Researcher: A phenylalanine on a strand, flanked by helices, marks this site on a bacterial ABM domain-containing protein.

The target is: MSKHLVFYVEFDVKPECVDKFVKGATGVLEAMSHEDTFVSTYFHRHADNPNKFTLYERWDEPSMDDFMKNQLQGKSYRDEYEAYLPDLLASPRKFTVLDPVDEWESK

The starting nanobody is: EVQLVESGGGLVQPGRSLTLSCAASGFTFSDYSMGWYRQAPGKQRELVAAIAGSFTNYADSVKGRFTISRDNAKNSIYLQMNSLRPEDTALYYCAAIPYYTFDDDYWGQGTQVTVSS

Co-folded model of the target and the binder:
């Protein structure tokens, strides 16, 4: 049975770089939403800290290792983003892989 | 083990050129944003140039004068510095910053560039 890969990303952005970060991240998220194994992502800013952002990503990939092999290498839109991203952050990104337990959605 | 070894620094006159080199080992080169940073005495470390895939990013102060490049076969990056100015005087660091990681950023020990007459 297939299982989605789920991970959570935290960003701590330099205050003067927030607009550039949001623009760049939105561009990458738009591009990645067209990948065959993309399922969903939710991009949020912390309500109490305008410099902190989160991504909650879901992919039809068997593991984080497979995701990194299939989705990071050879994707020019990610390479372009990664040339800018380190200079926009106050501290390195944090990644946390999650095991799905259950989910509910009204509709 | 990740290692970054810088070389090519030195003392040069204004208007001259230098090439910095950084040899990297211990990681998959394509999964990192590679770059050059510099720190002058009493100042914060700042980006000089970064390269990820075929994309580059330069500080405004060096655009048109400096060029970052990489050689995947030698697992190395380079910084060609032309038209050097006294304000380019700094300790220059090579850095490797992973795209997706549970690992830290990696930094070299730095190579000194001094531009004075």
């Amino acid at each position: 049975m297939s299982k989605h890969l789920v991970f959570y990303v935290e960003f701590d952005v330099k205050p003067e770089c927030v607009d550039k970060f949001v623009k760049g991240a939105t561009g990458v998220l738009e591009a990645m939403s067209h990948e065959d194994t993309f399922v969903s992502t939710y991009f949020h800013r912390h309500a109490d800290n305008p410099n902190k952002f989160t991504l909650y990503e879901r992919w039809d990939e068997p593991s984080m290792d497979d995701f990194m092999k299939n989705q990071l290498q050879g994707k020019s839109y990610r390479d372009e983003y990664e040339a800018y991203l380190p200079d926009l952050l106050a501290s390195p990104r944090k990644f946390t892989v999650l095991d799905p337990v259950d989910e509910w959605e009204s509709k | 083990e990740v290692q970054l070894v810088e070389s090519g620094g030195g003392l040069v006159q204004p208007g001259r050129s230098l090439t910095l080199s950084c040899a990297a080992s211990g990681f998959t080169f394509s999964d990192y944003s590679m770059g050059w940073y510099r720190q002058a005495p009493g100042k914060q470390r700042e980006l000089v140039a970064a390269i990820a895939g075929s994309f580059t990013n330069y500080a405004d102060s060096v655009k048109g004068r400096f060029t970052i490049s990489r050689d995947n076969a030698k697992n190395s990056i380079y910084l060609q510095m032309n038209s050097l100015r006294p304000e380019d005087t700094a300790l220059y660091y090579c850095a490797a910053i992973p795209y997706y990681t549970f690992d830290d950023d990696y930094w070299g020990q730095g190579t000194q560039v001094t531009v004075s007459s």

Modeller: Every structure here is computed, and every outcome reflects a prediction of the variant's interface rather than a measurement. Numbering is sequential along each chain, not an antibody scheme.

Researcher: The first round mutates the binder's CDR3 with Y100V/T101M. Tyr100 contacts target Phe7, Met64, Phe67, Leu72 and Phe95 and hydrogen-bonds to Arg78, while Thr101 grazes target Phe95. What happens?

Modeller: The modelled interface deteriorates sharply, leaving no reliable pose. Valine probably cannot fill the ring's space, though the two mutations are not separated.

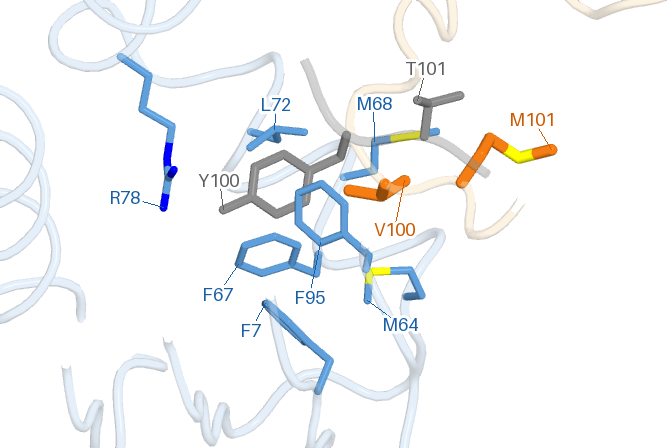
Y100V/T101M, with old side chains gray, new ones orange and target residues, including Phe67, Arg78 and Phe95, blue. In every panel, a dashed line is a polar contact in that particular model; only those that persist from model to model count as bonds in the text.

Researcher: And Y100G alone, replacing that same ring?

Modeller: The modelled interaction again gets much weaker, with no dependable placement. Losing the tyrosine is enough, which suggests it anchors the loop among the target's hydrophobic residues.

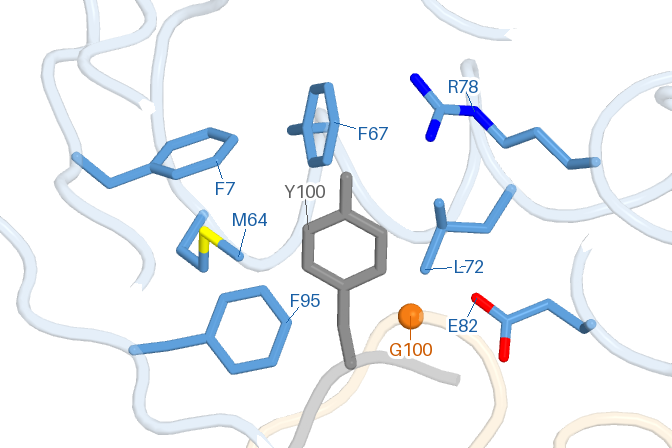
Y100G laid onto the parent's pose, near target Phe7, Phe67 and Arg78.

Researcher: In CDR1, Ser33 hydrogen-bonds to the backbone of target Glu82. What does S33T do?

Modeller: The modelled interface improves, so S33T enters the parent sequence, the running best. Threonine keeps the bond and adds packing against target Pro86, probably through its extra methyl group, although binder Tyr99 loses its packing with target Asp79.

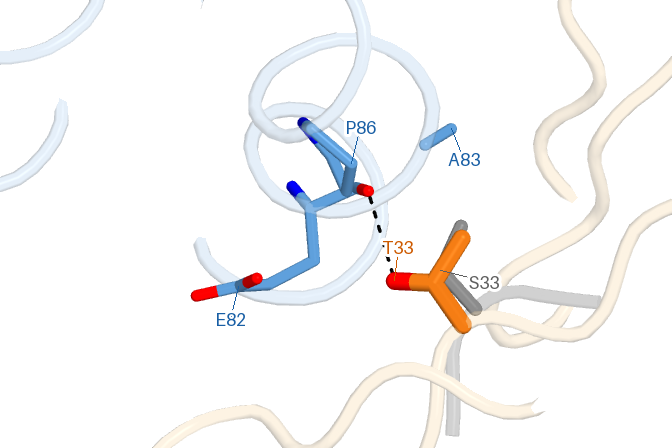
S33T beside target Glu82, Ala83 and Pro86.

Researcher: Ala52 in CDR2 lies against target Asp79, Glu82 and Ala83. How does A52W fare?

Modeller: It greatly weakens the modelled interaction, and no pose is trustworthy. There is probably no room for an indole so close to the helix.

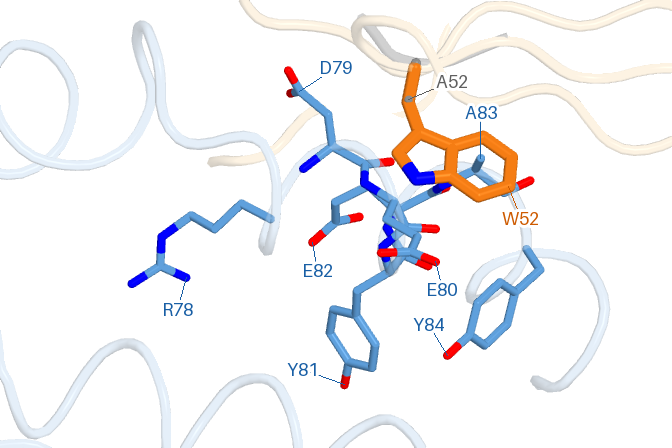
A52W laid onto the parent's pose, near target Asp79, Glu82 and Ala83.

Researcher: What about D31N/T101G? Binder Asp31, in CDR1, has no steady partner, and Thr101 only brushes target Met68 and Phe95.

Modeller: The modelled interaction gets stronger, and both mutations join the parent sequence. Asn31 meets target Leu72 and Gln73, Gly101 skims target Phe95, and binder Tyr99 gains packing with target Arg78. Removing a charge near an acidic helix may help, as may a more flexible loop, but neither mutation can be credited alone.

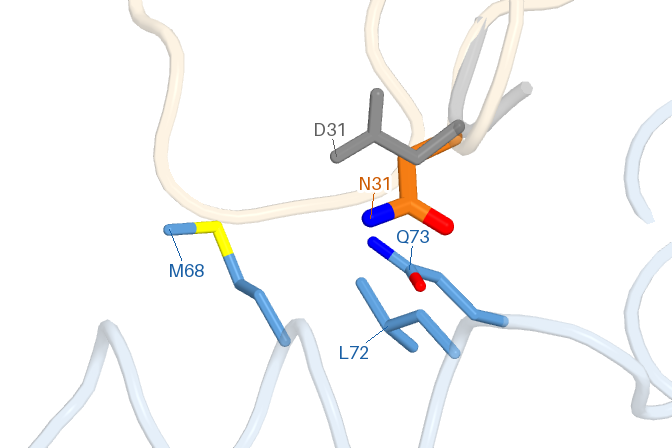
D31N beside target Met68, Leu72 and Gln73.

Researcher: N31I then replaces that asparagine against target Leu72 and Gln73. What follows?

Modeller: A large deterioration of the modelled interface. Ile31 touches target Met68 and Gln73, while binder Thr33 and Pro98 lose their hydrogen bonds to target Glu82 and Arg93. The branched side chain may nudge the loops out of register.

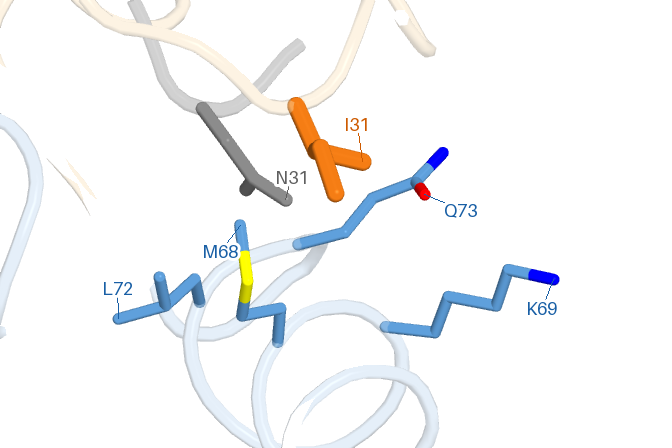
N31I beside target Met68, Leu72 and Gln73.

Researcher: In the current parent sequence, CDR3's Phe102 makes no consistent contact. What does F102I do?

Modeller: The modelled interface improves greatly, and the mutation is carried forward. Ile102 nestles against target Met64, Met68 and Phe95. Binder Tyr100 gains contacts with target Val9 and Glu57 and a backbone hydrogen bond to Glu82, though binder Tyr99 loses its bond to target Arg93. Isoleucine seems to fit this greasy patch better than a flat ring.

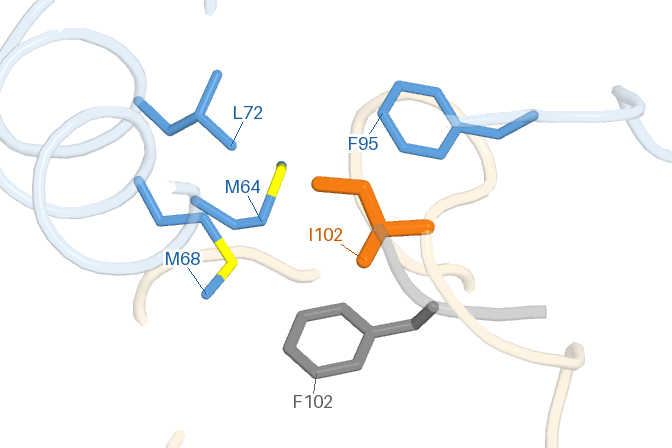
F102I beside target Met64, Met68 and Phe95.

Researcher: Ala50 in CDR2 just reaches target Ala83. What about A50W?

Modeller: The modelled interaction becomes far weaker, with no credible pose. The added bulk probably holds the target helix away.

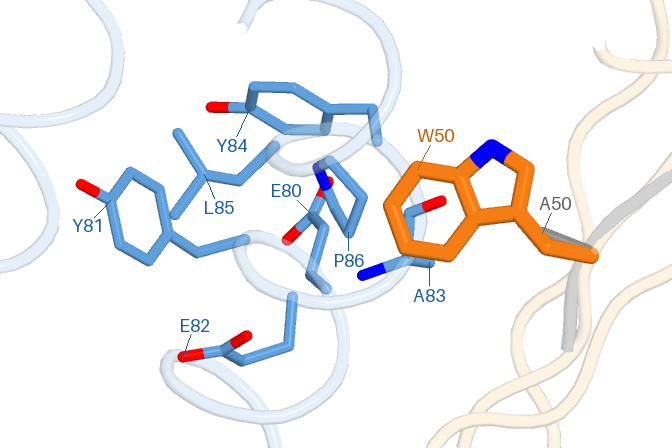
A50W laid onto the parent's pose, near target Ala83, Tyr84 and Pro86.

Researcher: I97D/Y99R changes CDR3. Ile97 rests on target Pro86, while Tyr99 contacts target Leu72, Arg78, Asp79 and Glu82, hydrogen-bonding to Asp79. The result?

Modeller: The modelled interface deteriorates severely, and the placement becomes uncertain. Burying charges where uncharged side chains packed is a plausible cost, but either mutation could be responsible.

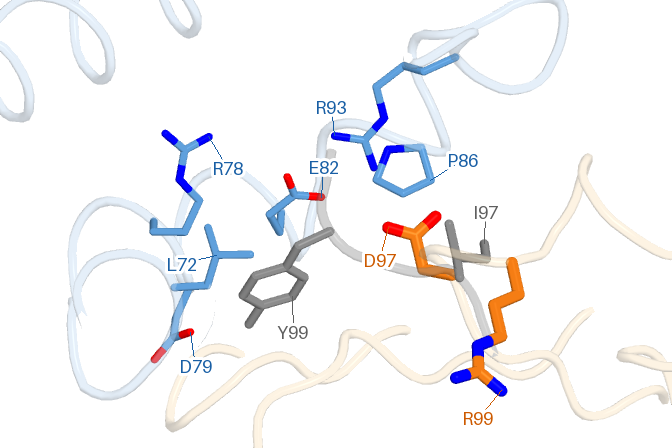
I97D/Y99R laid onto the parent's pose, near target Arg78, Asp79 and Pro86.

Researcher: Binder Asn31 now touches only target Leu72. How does N31R compare?

Modeller: The modelled interaction is much weaker. Arg31 lies against target Met68 and Gln73 instead, and binder Ser30, Phe55 and Tyr100 lose target Gln73, Ser76 and Val9, respectively. Like isoleucine, arginine gives up Leu72, which may unsettle the surrounding fit.

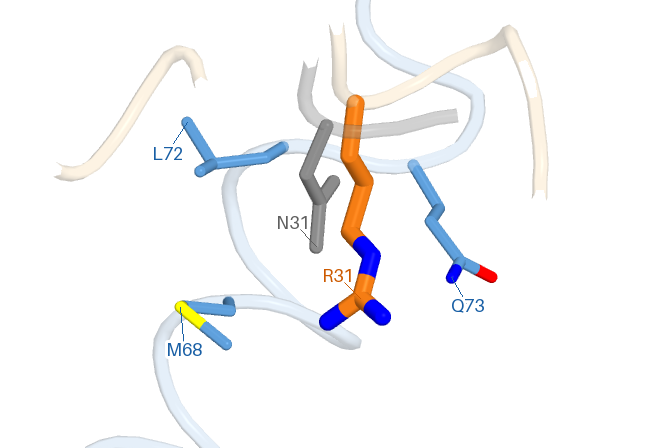
N31R beside target Met68, Leu72 and Gln73.

Researcher: And P98G/I102V? Binder Pro98 makes a backbone hydrogen bond to target Arg93, and Ile102 covers target Met64, Met68 and Phe95.

Modeller: This round brings a steep deterioration in the modelled interface. The pose shifts, with Gly98 only grazing target Arg93 and Phe95, and Val102 target Lys94. A looser backbone and a shorter side chain could both contribute.

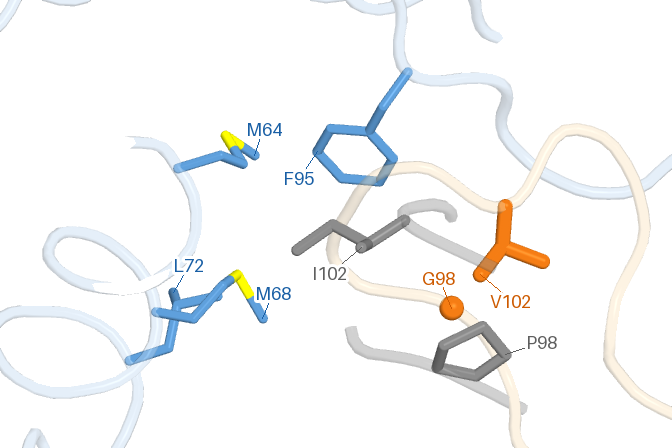
P98G/I102V with target Met64, Met68 and Phe95.

Researcher: Y99N/G101T replaces the binder tyrosine lying on target Leu72, Arg78, Asp79 and Glu82, and the glycine skimming target Arg93 and Phe95. What is predicted?

Modeller: A far weaker modelled interaction, without a reliable pose. Earlier parents dock with Thr101, so the lost ring is the likelier cause, though it is not isolated.

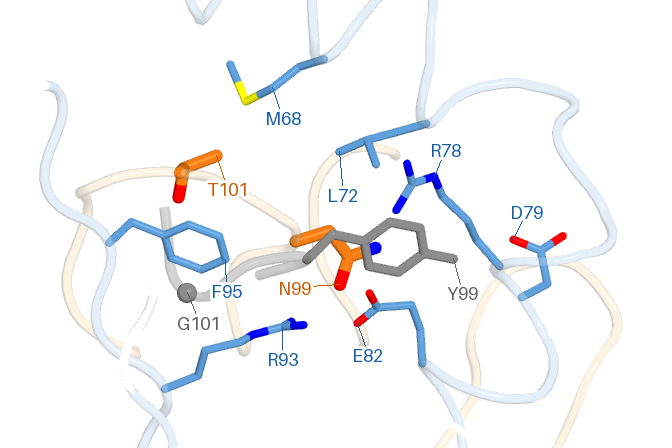
Y99N/G101T with target Leu72, Asp79, Arg93 and Phe95.

Researcher: What if N31Y replaces the binder asparagine beside target Leu72?

Modeller: The modelled interface is essentially unchanged, and the parent sequence keeps Asn31. Tyr31 retains target Leu72 and adds Met68, while binder Ile102 loses target Met64. Keeping the Leu72 contact may matter more than size here.

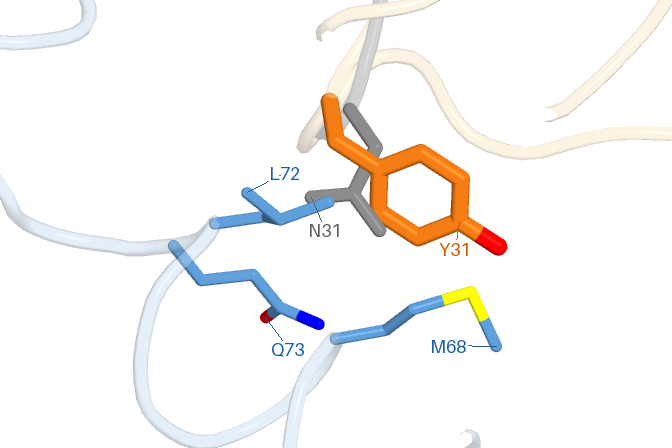
N31Y beside target Met68, Leu72 and Gln73.

Researcher: Consider F55D/Y100L. CDR2's Phe55 lies across target Ser76, Asp79 and Glu80. Binder Tyr100 contacts target Val9, Phe67, Leu72 and Phe95, with hydrogen bonds to Glu57, Arg78 and Glu82.

Modeller: The modelled interface deteriorates heavily, and no convincing pose remains. Aspartate may repel the acidic helix, and leucine lacks tyrosine's reach and hydroxyl, but their shares are unknown.

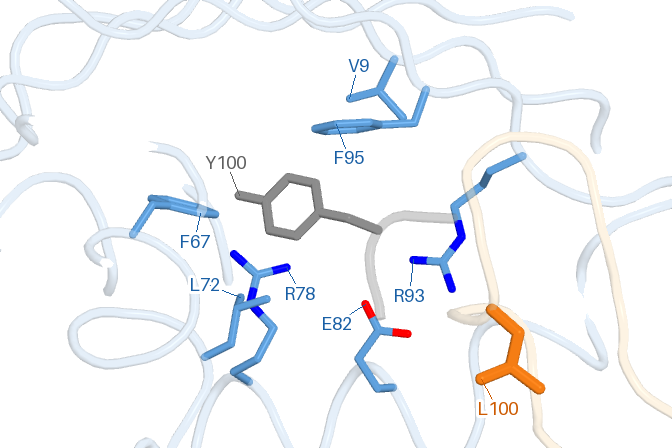
Y100L laid onto the parent's pose, near target Val9, Phe67 and Arg78.

Researcher: F55N/N57F changes the same phenylalanine and binder Asn57, which leans on target Tyr84. How does that go?

Modeller: The modelled interaction weakens greatly, leaving the docking unresolved. A ring at binder position 57 apparently cannot replace the one at 55, or may itself clash.

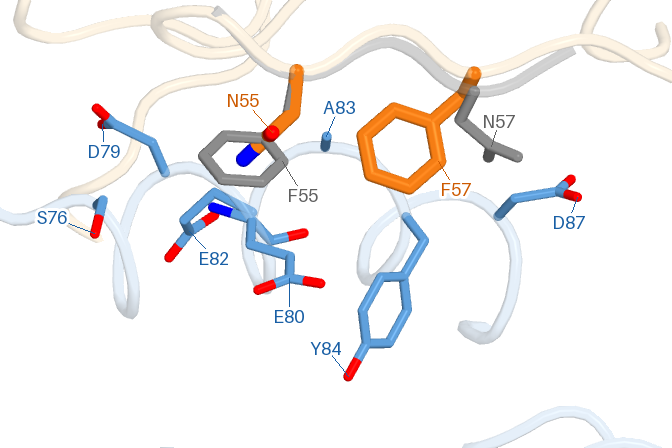
F55N/N57F laid onto the parent's pose, near target Ser76, Glu80 and Tyr84.

Researcher: What about Y100W, replacing the binder tyrosine that bonds to target Glu57 and Arg78?

Modeller: The modelled interface deteriorates markedly. Trp100 contacts target Phe7, Met64, Met68, Phe95 and Val97 but makes none of tyrosine's hydrogen bonds, and binder Tyr99 loses target Leu72 and Arg78. The pocket seems to need tyrosine's shape and hydroxyl, beyond mere aromatic bulk.

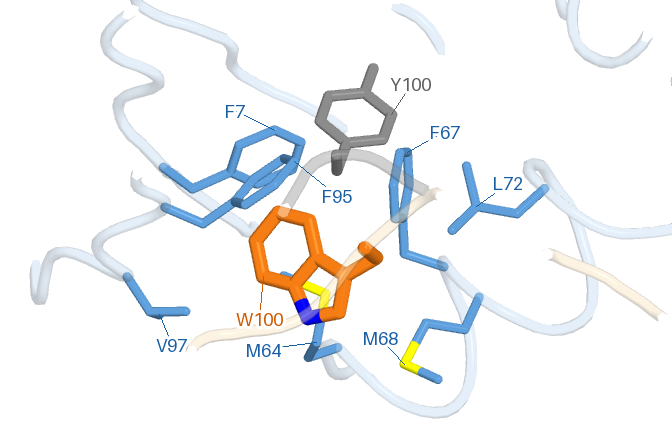
Y100W among target Phe7, Met64, Met68, Phe95 and Val97.

Researcher: And F55D/N57G, where binder Phe55 covers target Ser76, Asp79 and Glu80, and Asn57 meets target Tyr84?

Modeller: The modelled interaction is far weaker, with no settled placement. Lost packing and charge repulsion are plausible reasons, though neither position is ever mutated alone.

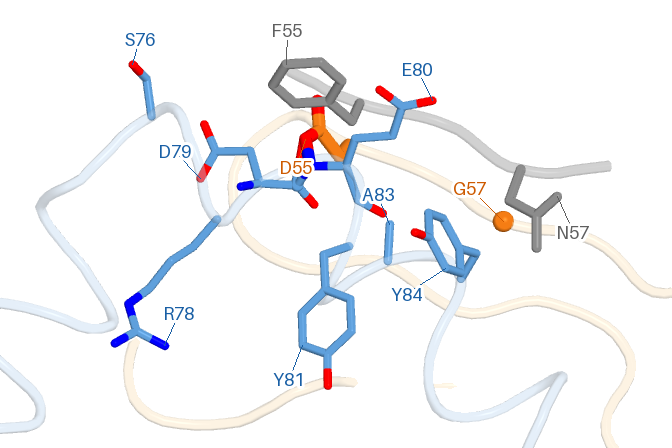
F55D/N57G laid onto the parent's pose, near target Asp79, Glu80 and Tyr84.

Researcher: Binder Gly101 lightly brushes target Arg93 and Phe95. What does G101Q do?

Modeller: The modelled interface deteriorates substantially. Gln101 hydrogen-bonds to target Arg93 and rests on Phe95, but binder Ser30, Ala52 and Tyr100 lose target Gln73, Asp79 and Val9, respectively. Other contacts appear too, so the contacts alone do not explain the drop.

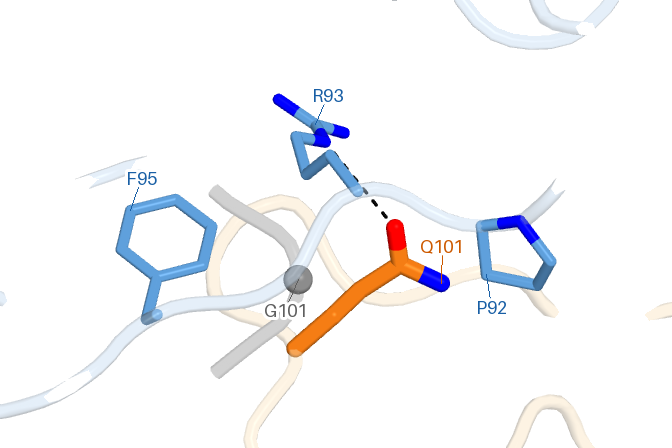
G101Q beside target Pro92, Arg93 and Phe95.

Researcher: Which design ranks best overall?

Modeller: D31N/S33T/T101G/F102I, whose modelled interaction is far stronger than the start's and whose pose is confidently predicted.

Its sequence is: EVQLVESGGGLVQPGRSLTLSCAASGFTFSNYTMGWYRQAPGKQRELVAAIAGSFTNYADSVKGRFTISRDNAKNSIYLQMNSLRPEDTALYYCAAIPYYGIDDDYWGQGTQVTVSS

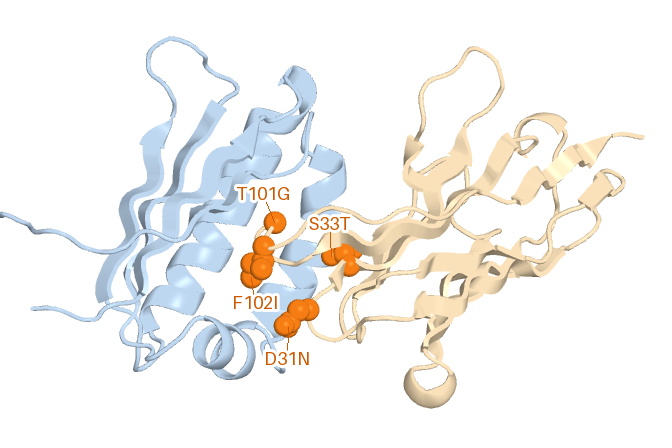
The final complex, with the target pale blue, the binder pale orange and side chains that differ from the start as orange spheres.

Researcher: What does this target want from a binder?

Modeller: The predictions favor tyrosine at binder position 100, packing among target Val9, Phe67, Leu72 and Phe95 while bonding to Glu57 and Arg78. They also favor isoleucine at 102 against the target's methionines, threonine at 33 for the backbone of target Glu82, and asparagine or tyrosine at 31 against target Leu72. Binder positions 50, 52 and 101 do best kept small. Binder Phe55, Asn57, Ile97, Pro98 and Tyr99 look worth keeping, though that evidence comes only from paired mutations.

The predictions disfavor tryptophan at binder position 50 or 52, isoleucine or arginine at 31, glutamine at 101, every tested replacement of Tyr100 and, less certainly, negative charge facing the target's acidic helix.